# Tuning a helical minibinder against a FrmR family regulator

The starting design was an 87-residue minibinder whose three helices lay against the C-terminal helices of its target, a DNA-binding FrmR family transcriptional regulator. All structures and outcomes here were computed, and none came from an assay.

Target sequence: MSETQIPLTPARQKSLTRLKRVEGQVRGIGRMLEEDRYCIDVLTQLSAVKSALAAVEGEILRDHAGHCVAHAIESGDTDAQRAKMDELIGLLAKHYRL

Starting binder: MSEKEFERKKKKFKRDAEKAIEEGDKEALIDAILEWLKDIILELKKEKEEAEKKGGSEEEIEKLKEQIKFYLDFLRDVIVYRIQNFQ

Computed backbone of the complex, before any changes:
């Protein structure tokens, strides 16, 4: 894959790759339970999955928020600009509260 | 907590953004976005410091670190965009 890719496209590919890794981690936790592994070890891996999912969420939100900024700046339609700013506000406020 | 301060800064951003849109001032619009992102980051850093002082859980502190990273990364994206489009 070329290192000169447009940032928005590489961000989606990165998010998909990370999400596939999380899927593997979840399957691994299932196997730990089947093997009757120590519960603290299982909980530690579950915590790692939660952190990995938060990172994927952040990447997806950041990519979309960047699109909102670019669209608002490049638009000549003030109603479209307002709509995109409201969308950006919603995205950032939601992430702040989580 | 910072919720009241976050809402106050959000309202300021909305006023600044609306003015920039009405005036067709795209540089002012992106500057308003940058200022709001900086405000969010500062408030989150304050929250993290307070949690560390009162013995907040490692999970709480780690969540705040991830939030700060998100806004810092996004701030960087917007700064790069500004440089590329407004010099």
């Amino acid at each position: 894959m070329s290192e000169t890719q447009i940032p928005l496209t590489p961000a989606r590919q990165k998010s998909l790759t990370r999400l596939k890794r999380v899927e593997g981690q979840v399957r691994g936790i299932g196997r730990m339970l089947e093997e009757d592994r120590y519960c603290i070890d299982v909980l530690t891996q579950l915590s790692a999955v939660k952190s990995a999912l938060a990172a994927v969420e952040g990447e997806i939100l950041r990519d979309h928020a960047g699109h909102c900024v670019a669209h608002a700046i490049e638009s000549g339609d003030t109603d479209a600009q307002r709509a995109k700013m409201d969308e950006l506000i919603g995205l950032l406020a939601k992430h702040y509260r989580l | 907590m910072s919720e009241k301060e976050f809402e106050r800064k959000k309202k300021k951003f909305k006023r600044d953004a609306e003015k920039a849109i009405e005036e067709g001032d795209k540089e002012a619009l992106i500057d308003a976005i940058l200022e709001w992102l900086k405000d969010i980051i500062l408030e989150l850093k304050k929250e993290k410091e307070e949690a560390e002082k009162k013995g907040g859980s490692e999970e709480e502190i780690e969540k705040l670190k991830e939030q700060i990273k998100f806004y810092l990364d996004f701030l960087r994206d917007v700064i790069v965009y500004r440089i590329q489009n407004f010099q």

Binder Phe13, Leu29, Ile33, Trp36 and Phe74 covered a hydrophobic strip formed by target Val69, Ile73, Met85, Leu88, Ile89 and Leu92. At one end, binder Phe6 and Tyr71 met target Tyr96; at the other, binder Lys26 hydrogen-bonded to the target backbone. Acidic binder residues paired with target Arg62, Arg82 and Arg97.

Each candidate was made from the template, the best design up to that point. Mutations always refer to the binder.

## 1. F13Y/E18L

Our model suggested that F13Y/E18L greatly hindered recognition of the target. Binder Tyr13 lost the phenylalanine's packing against target Met85 and Ile89, perhaps because a hydroxyl suited that nonpolar patch poorly. Binder Leu18 still touched target Arg82 but could not form a salt bridge.

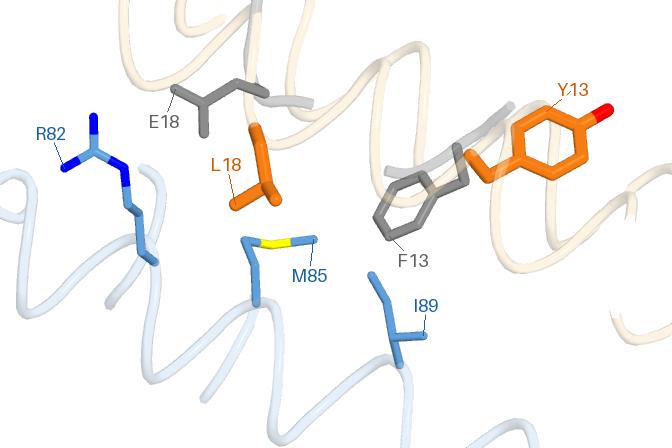
F13Y/E18L beside target Arg82, Met85 and Ile89, with old side chains gray, new ones orange and target residues blue. Only one of the repeated predictions is pictured each time, with dashes for its possible hydrogen bonds; the description keeps to bonds found in a majority of the models.

## 2. I30S/E43N

After I30S/E43N, the binder showed a loss in predicted affinity. Position 30 only grazed target Ile73 before and after, while binder Asn43 gained a hydrogen bond to target Tyr96. Binder Lys26 lost its bond to target Ser75, but the contacts did not clearly explain the decline.

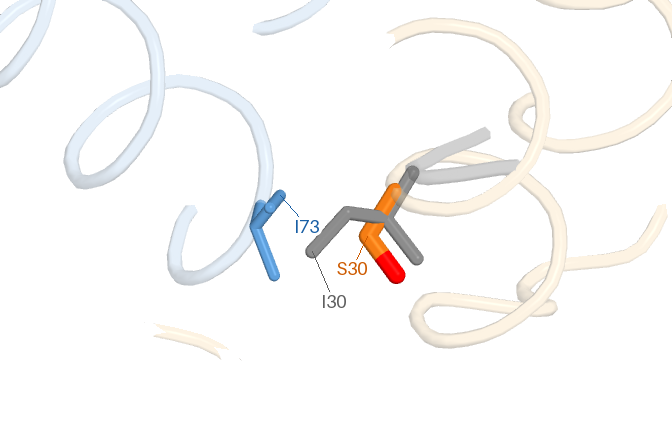
I30S beside target Ile73.

## 3. F6Y/I21F

With F6Y/I21F, binding was expected to fall far below the template's. Binder Tyr6 gave up packing against target Ala93 and Tyr96, and binder Phe21 traded target Thr78 for Met85. Binder Lys26 also lost its backbone bonds, suggesting that both ends of the interface were disturbed.

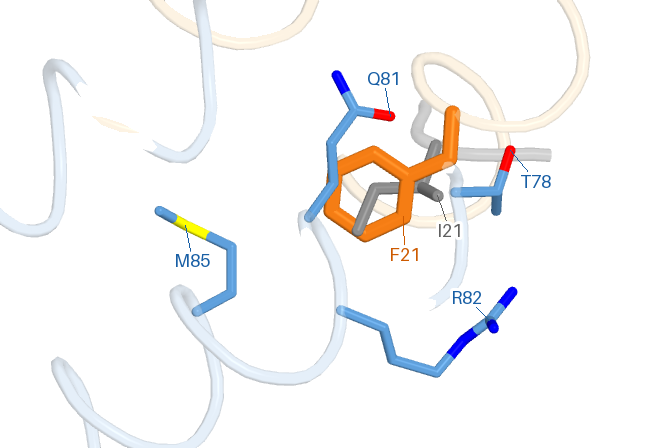
I21F beside target Thr78, Gln81, Arg82 and Met85.

## 4. K26N/E43Q

Following K26N/E43Q, modelled binding was essentially unchanged, and the template stayed. Binder Asn26 kept the bond to target Ile73 and exchanged the one to Ser75 for one to Gln81, plausibly an even trade. Binder Gln43 merely brushed target Tyr96.

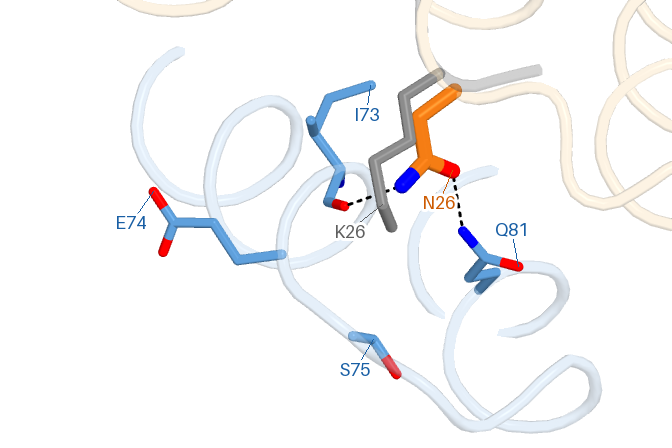
K26N beside target Ile73, Ser75 and Gln81.

## 5. E18D/Y71T

E18D/Y71T was likely an improvement and became the template. Binder Asp18 preserved the salt bridge to target Arg82. Binder Tyr71 had rested against target Leu92, His95 and Tyr96; the smaller threonine simply hydrogen-bonded to Tyr96. Binder Phe6 now also reached target Ile89 and Leu98, and binder Lys14 paired with target Asp86, so removing the ring may have let the helices settle differently.

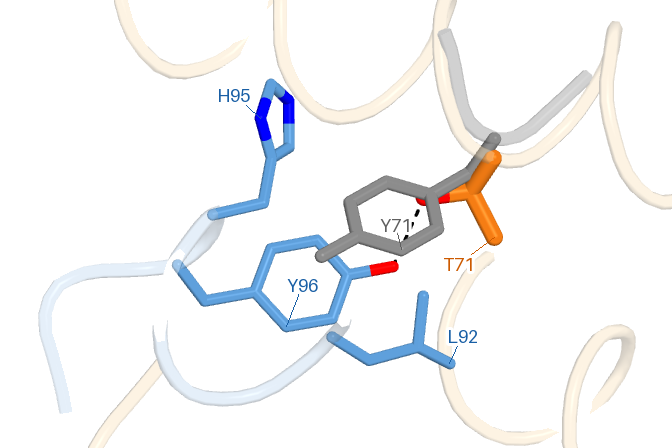
Y71T beside target Leu92, His95 and Tyr96.

## 6. K26Q/V78R

The model indicated that K26Q/V78R severely hindered recognition. No reliable binding arrangement emerged. Binder Val78 had sat near target Val69, so arginine may have brought charge into the hydrophobic strip, although neither mutation was tested alone.

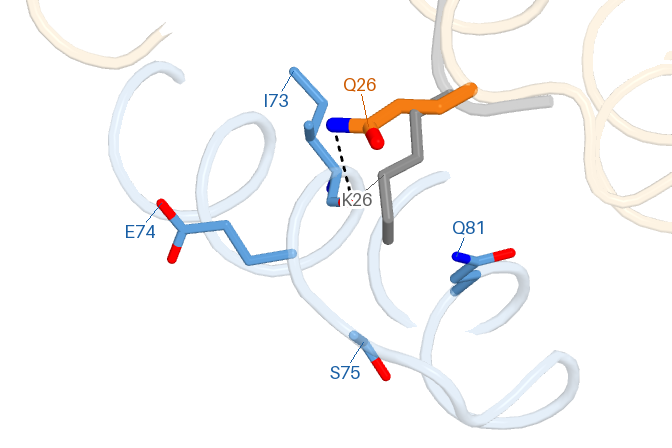
K26Q with target Ile73, Ser75 and Gln81.

## 7. K10A/F13W

After K10A/F13W, predicted affinity dropped below the template's. Binder Ala10 scarcely reached target Ile89, which the lysine had covered, and binder Trp13 lost hold of target Met85 and Ile89. Like tyrosine earlier, tryptophan may have been too large here.

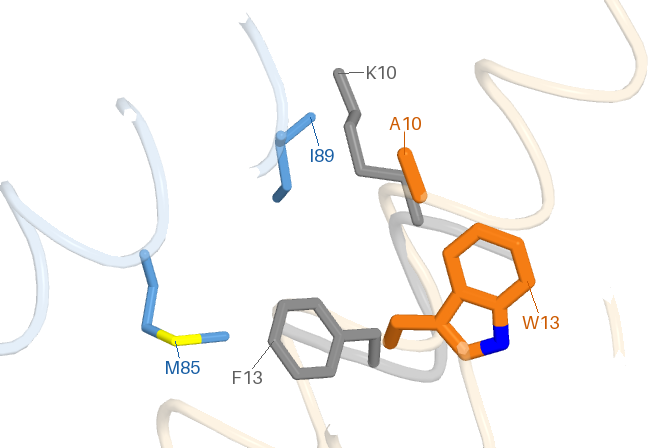
K10A/F13W beside target Met85 and Ile89.

## 8. I21L/K26W/L37W/F70L

For I21L/K26W/L37W/F70L, binding was expected to decrease sharply. The binder could not be placed with confidence. Tryptophans replaced the hydrogen-bonding binder Lys26 and a leucine near target Leu92, making crowding a possible but unproven cause.

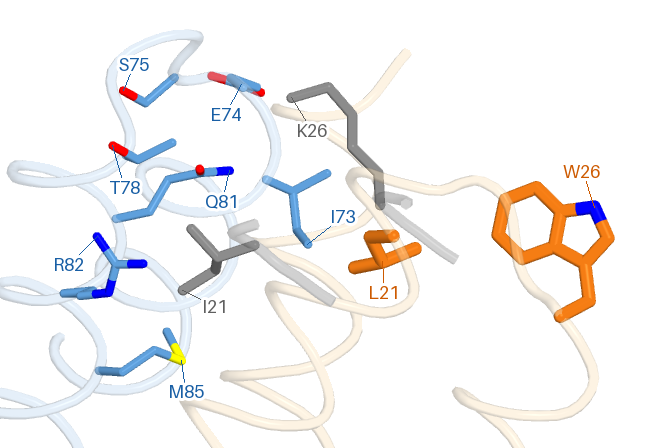
I21L/K26W laid onto the earlier design's pose, near target Ile73, Ser75, Thr78 and Arg82.

## 9. K26P/F70T

Following K26P/F70T, the complex showed impaired binding in the model. Binder Pro26, lacking a donor, lost the hydrogen bonds to the backbone of target Ile73 and Ser75. Binder Phe70 had spanned target Gly58, Leu61, Arg62, Leu92 and His95, whereas threonine reached only Gly58.

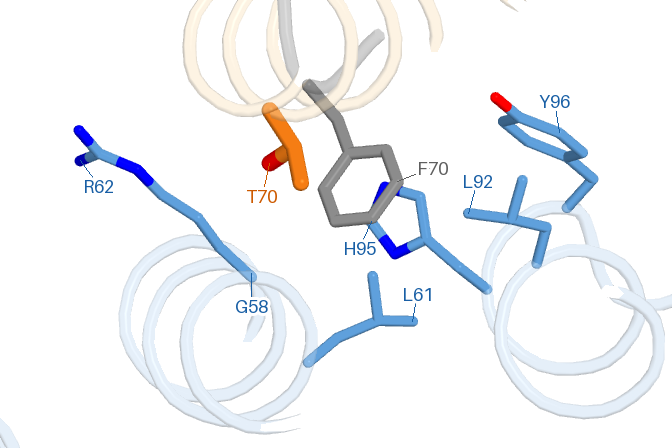
F70T beside target Gly58, Leu61, Arg62 and His95.

## 10. I21Y/L29I

I21Y/L29I was likely a setback. Binder Tyr21 left target Arg82 and bonded to the backbone of Asp77 and Thr78, while binder Ile29 lost target Met85. The backbone bonds of binder Lys26 also disappeared, and the new bonds apparently did not compensate.

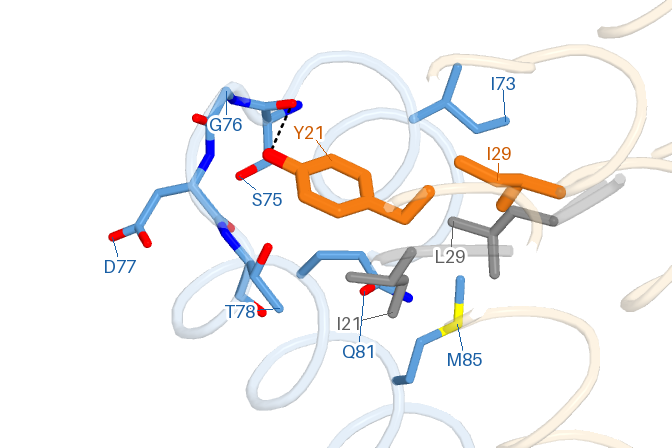
I21Y/L29I beside target Ile73, Asp77, Thr78 and Met85.

## 11. K63L/F70L

Our model suggested that K63L/F70L hindered recognition. Position 63 remained at the fringe of target Arg97. Binder Leu70 lost the ring's contacts with target Leu61 and Leu92, and binder Phe74 also left Leu92, so thinner hydrophobic packing was a plausible cause.

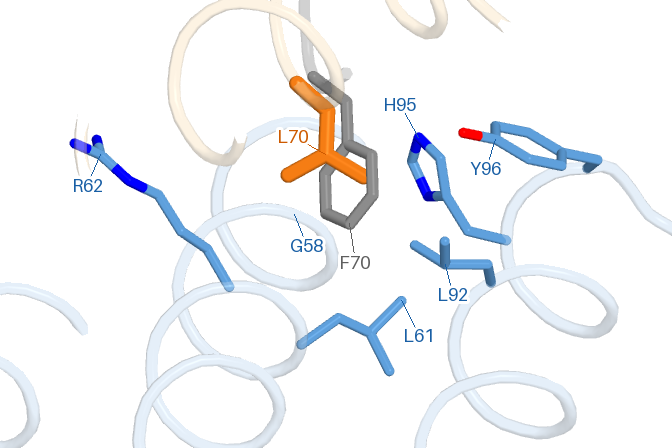
F70L beside target Leu61, Arg62, Leu92 and His95.

## 12. I40L/E66I/F70T/Y81F

After I40L/E66I/F70T/Y81F, the binder gained predicted affinity and became the template. Binder Ile66 exchanged a hydrogen bond to target His95 for packing against Ser51 and Ala54, while binder Thr70, covering less than phenylalanine, took up bonding to His95. Binder Phe81 added target Val69, and binder Leu40 stayed on target Tyr96. F70T had also appeared in a losing candidate, so the new nonpolar contacts may have offset the missing ring.

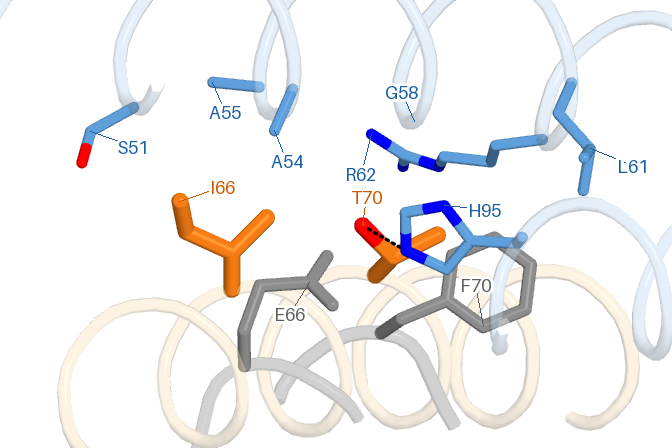
E66I/F70T beside target Ser51, Ala54, Gly58 and His95.

## 13. W36S/I66S/T71V/F81Y

With W36S/I66S/T71V/F81Y, binding was expected to decline steeply. No trustworthy complex was obtained. In the template, binder Trp36 had covered target Leu88, Ile89 and Leu92, which serine could hardly do. Binder Ile66's bulk and Thr71's hydroxyl went too, so the blame could not be apportioned.

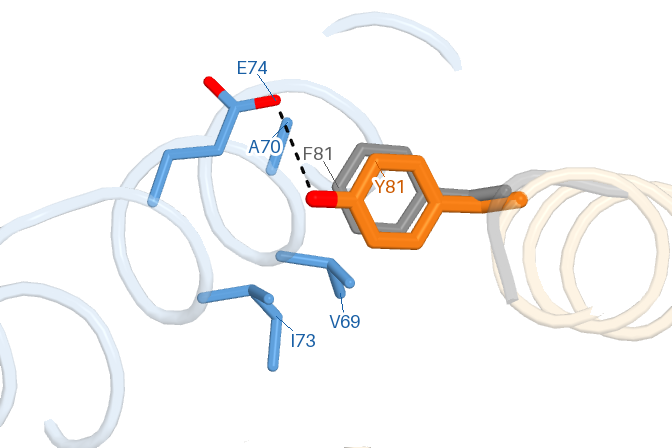
F81Y with target Val69, Ala70, Ile73 and Glu74.

## 14. F6M/I33M/L40A/Q67W

Following F6M/I33M/L40A/Q67W, computed binding was badly impaired. Binder Met6 and Ala40 both left target Tyr96 and packed only against Leu98. Binder Trp67 kept target Tyr96 but lost His95, while binder Met33 retained the isoleucine's partners. The grip on the target's C-terminal end appeared to loosen.

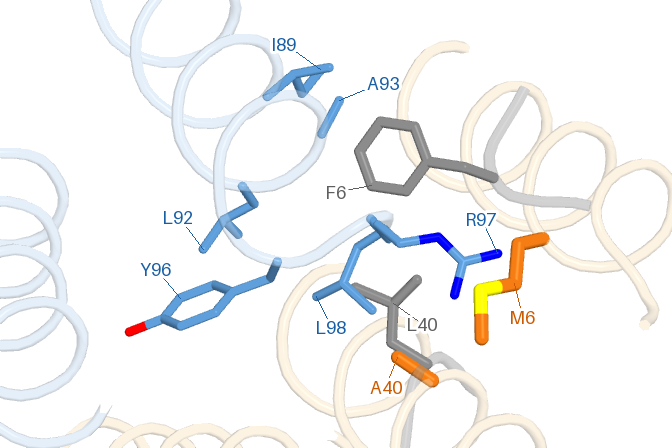
F6M/L40A beside target Ile89, Ala93, Tyr96 and Leu98.

## 15. K26N/N85R

K26N/N85R was likely a step backward. Binder Asn26 again swapped target Ser75 for Gln81, and binder Arg85 only skimmed target Ile73. Farther off, binder Met1 and Phe6 lost packing. The earlier tolerance of K26N pointed toward N85R, though the template had since changed.

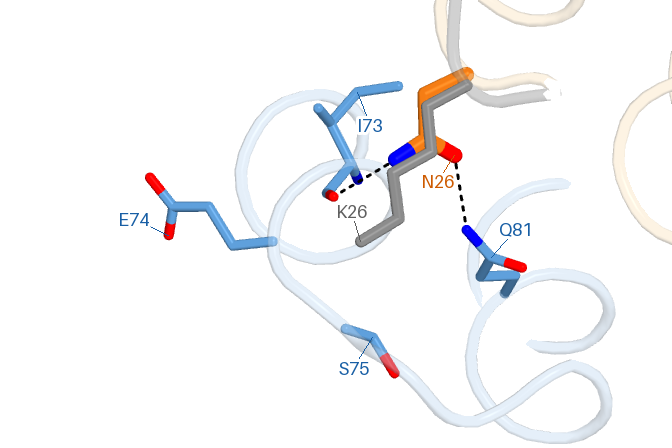
K26N beside target Ile73, Ser75 and Gln81.

## 16. F6H/F13V/D73K/F86L

The model suggested that F6H/F13V/D73K/F86L strongly hindered recognition. Binder Lys73 paired with target Glu59 but faced the like charge of Arg62, reversing the aspartate's situation. Binder His6 kept only target Leu98, binder Val13 lost target Met85, and binder Leu86 nearly left target Ile73. The reduced aromatic packing may have been the main cost.

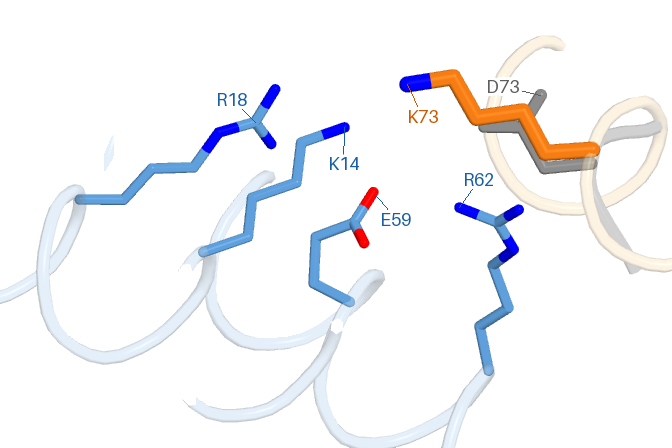
D73K beside target Glu59 and Arg62.

## 17. F6W/E22K

After F6W/E22K, the binder showed a large loss in predicted affinity. Binder Trp6 kept target Ala93 and Leu98 but lost Ile89 and Tyr96, suggesting a poorer fit. Reversing the charge at binder position 22 removed a salt bridge to target Arg82.

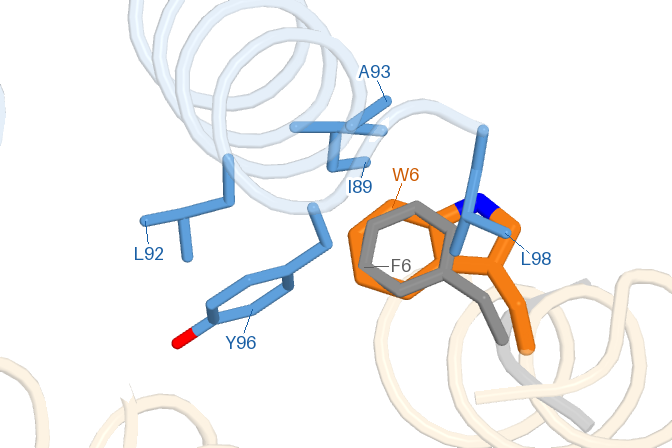
F6W beside target Ile89, Ala93, Tyr96 and Leu98.

## 18. E7N/K63L

With E7N/K63L, binding was expected to increase, and both mutations were kept. Position 7 had no stable target contact before or after. Binder Leu63, unlike the lysine, packed against target Arg97, perhaps also easing repulsion between positive charges. K63L had lost when paired with F70L, however, and its own contribution was never isolated.

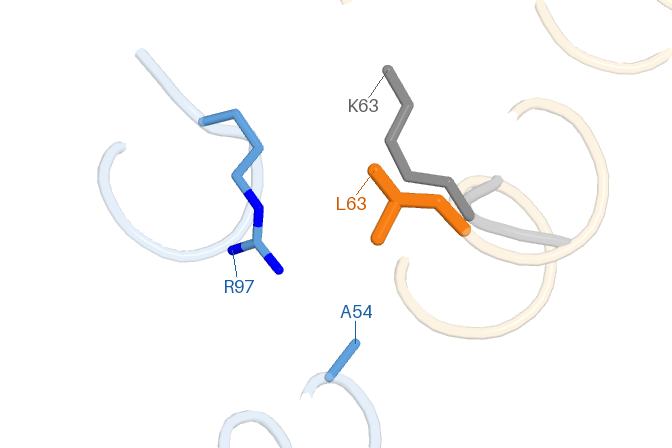
K63L beside target Ala54 and Arg97.

## The final design and what the target favored

Candidate 18 was the best overall and was predicted to bind far better than the start. It carried E7N/E18D/I40L/K63L/E66I/F70T/Y71T/Y81F.

Final binder: MSEKEFNRKKKKFKRDADKAIEEGDKEALIDAILEWLKDLILELKKEKEEAEKKGGSEEEIELLKIQIKTTLDFLRDVIVFRIQNFQ

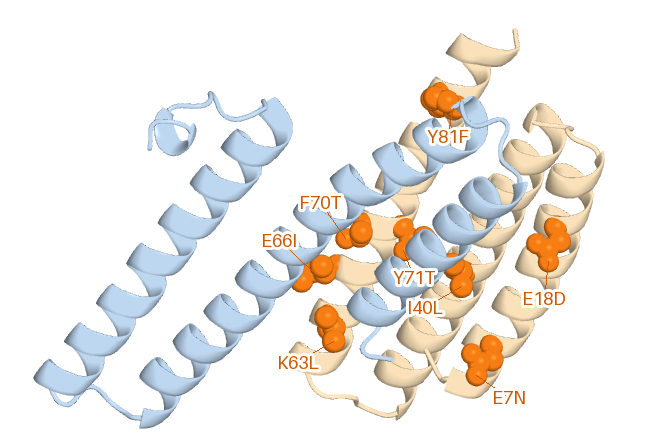
The final complex, with the target pale blue, the binder pale orange and side chains that differ from the start as orange spheres.

Because mutations came in groups, preferences at single positions remained inferences. The predictions favored continuous nonpolar cover from target Val69 to Tyr96, supplied by aromatic binder Phe6, Phe13, Trp36, Phe74, Phe81 and Phe86 and aliphatic Ile21, Leu29 and Ile33. Near target His95 and Tyr96, they favored small hydrogen-bonding threonines at binder positions 70 and 71, accompanied by aliphatic residues at 40, 63 and 66.

Around the rim, they favored acids at binder positions 18 and 22 for target Arg82, acids at 73 and 77 for target Arg62, and a donor such as lysine at binder position 26 for the backbone of target Ile73. They disfavored candidates that replaced binder Phe6 or Phe13, even with other aromatics, enlarged Ile21, shrank Trp36, removed an acid facing target Arg82, or put arginine beside the hydrophobic strip.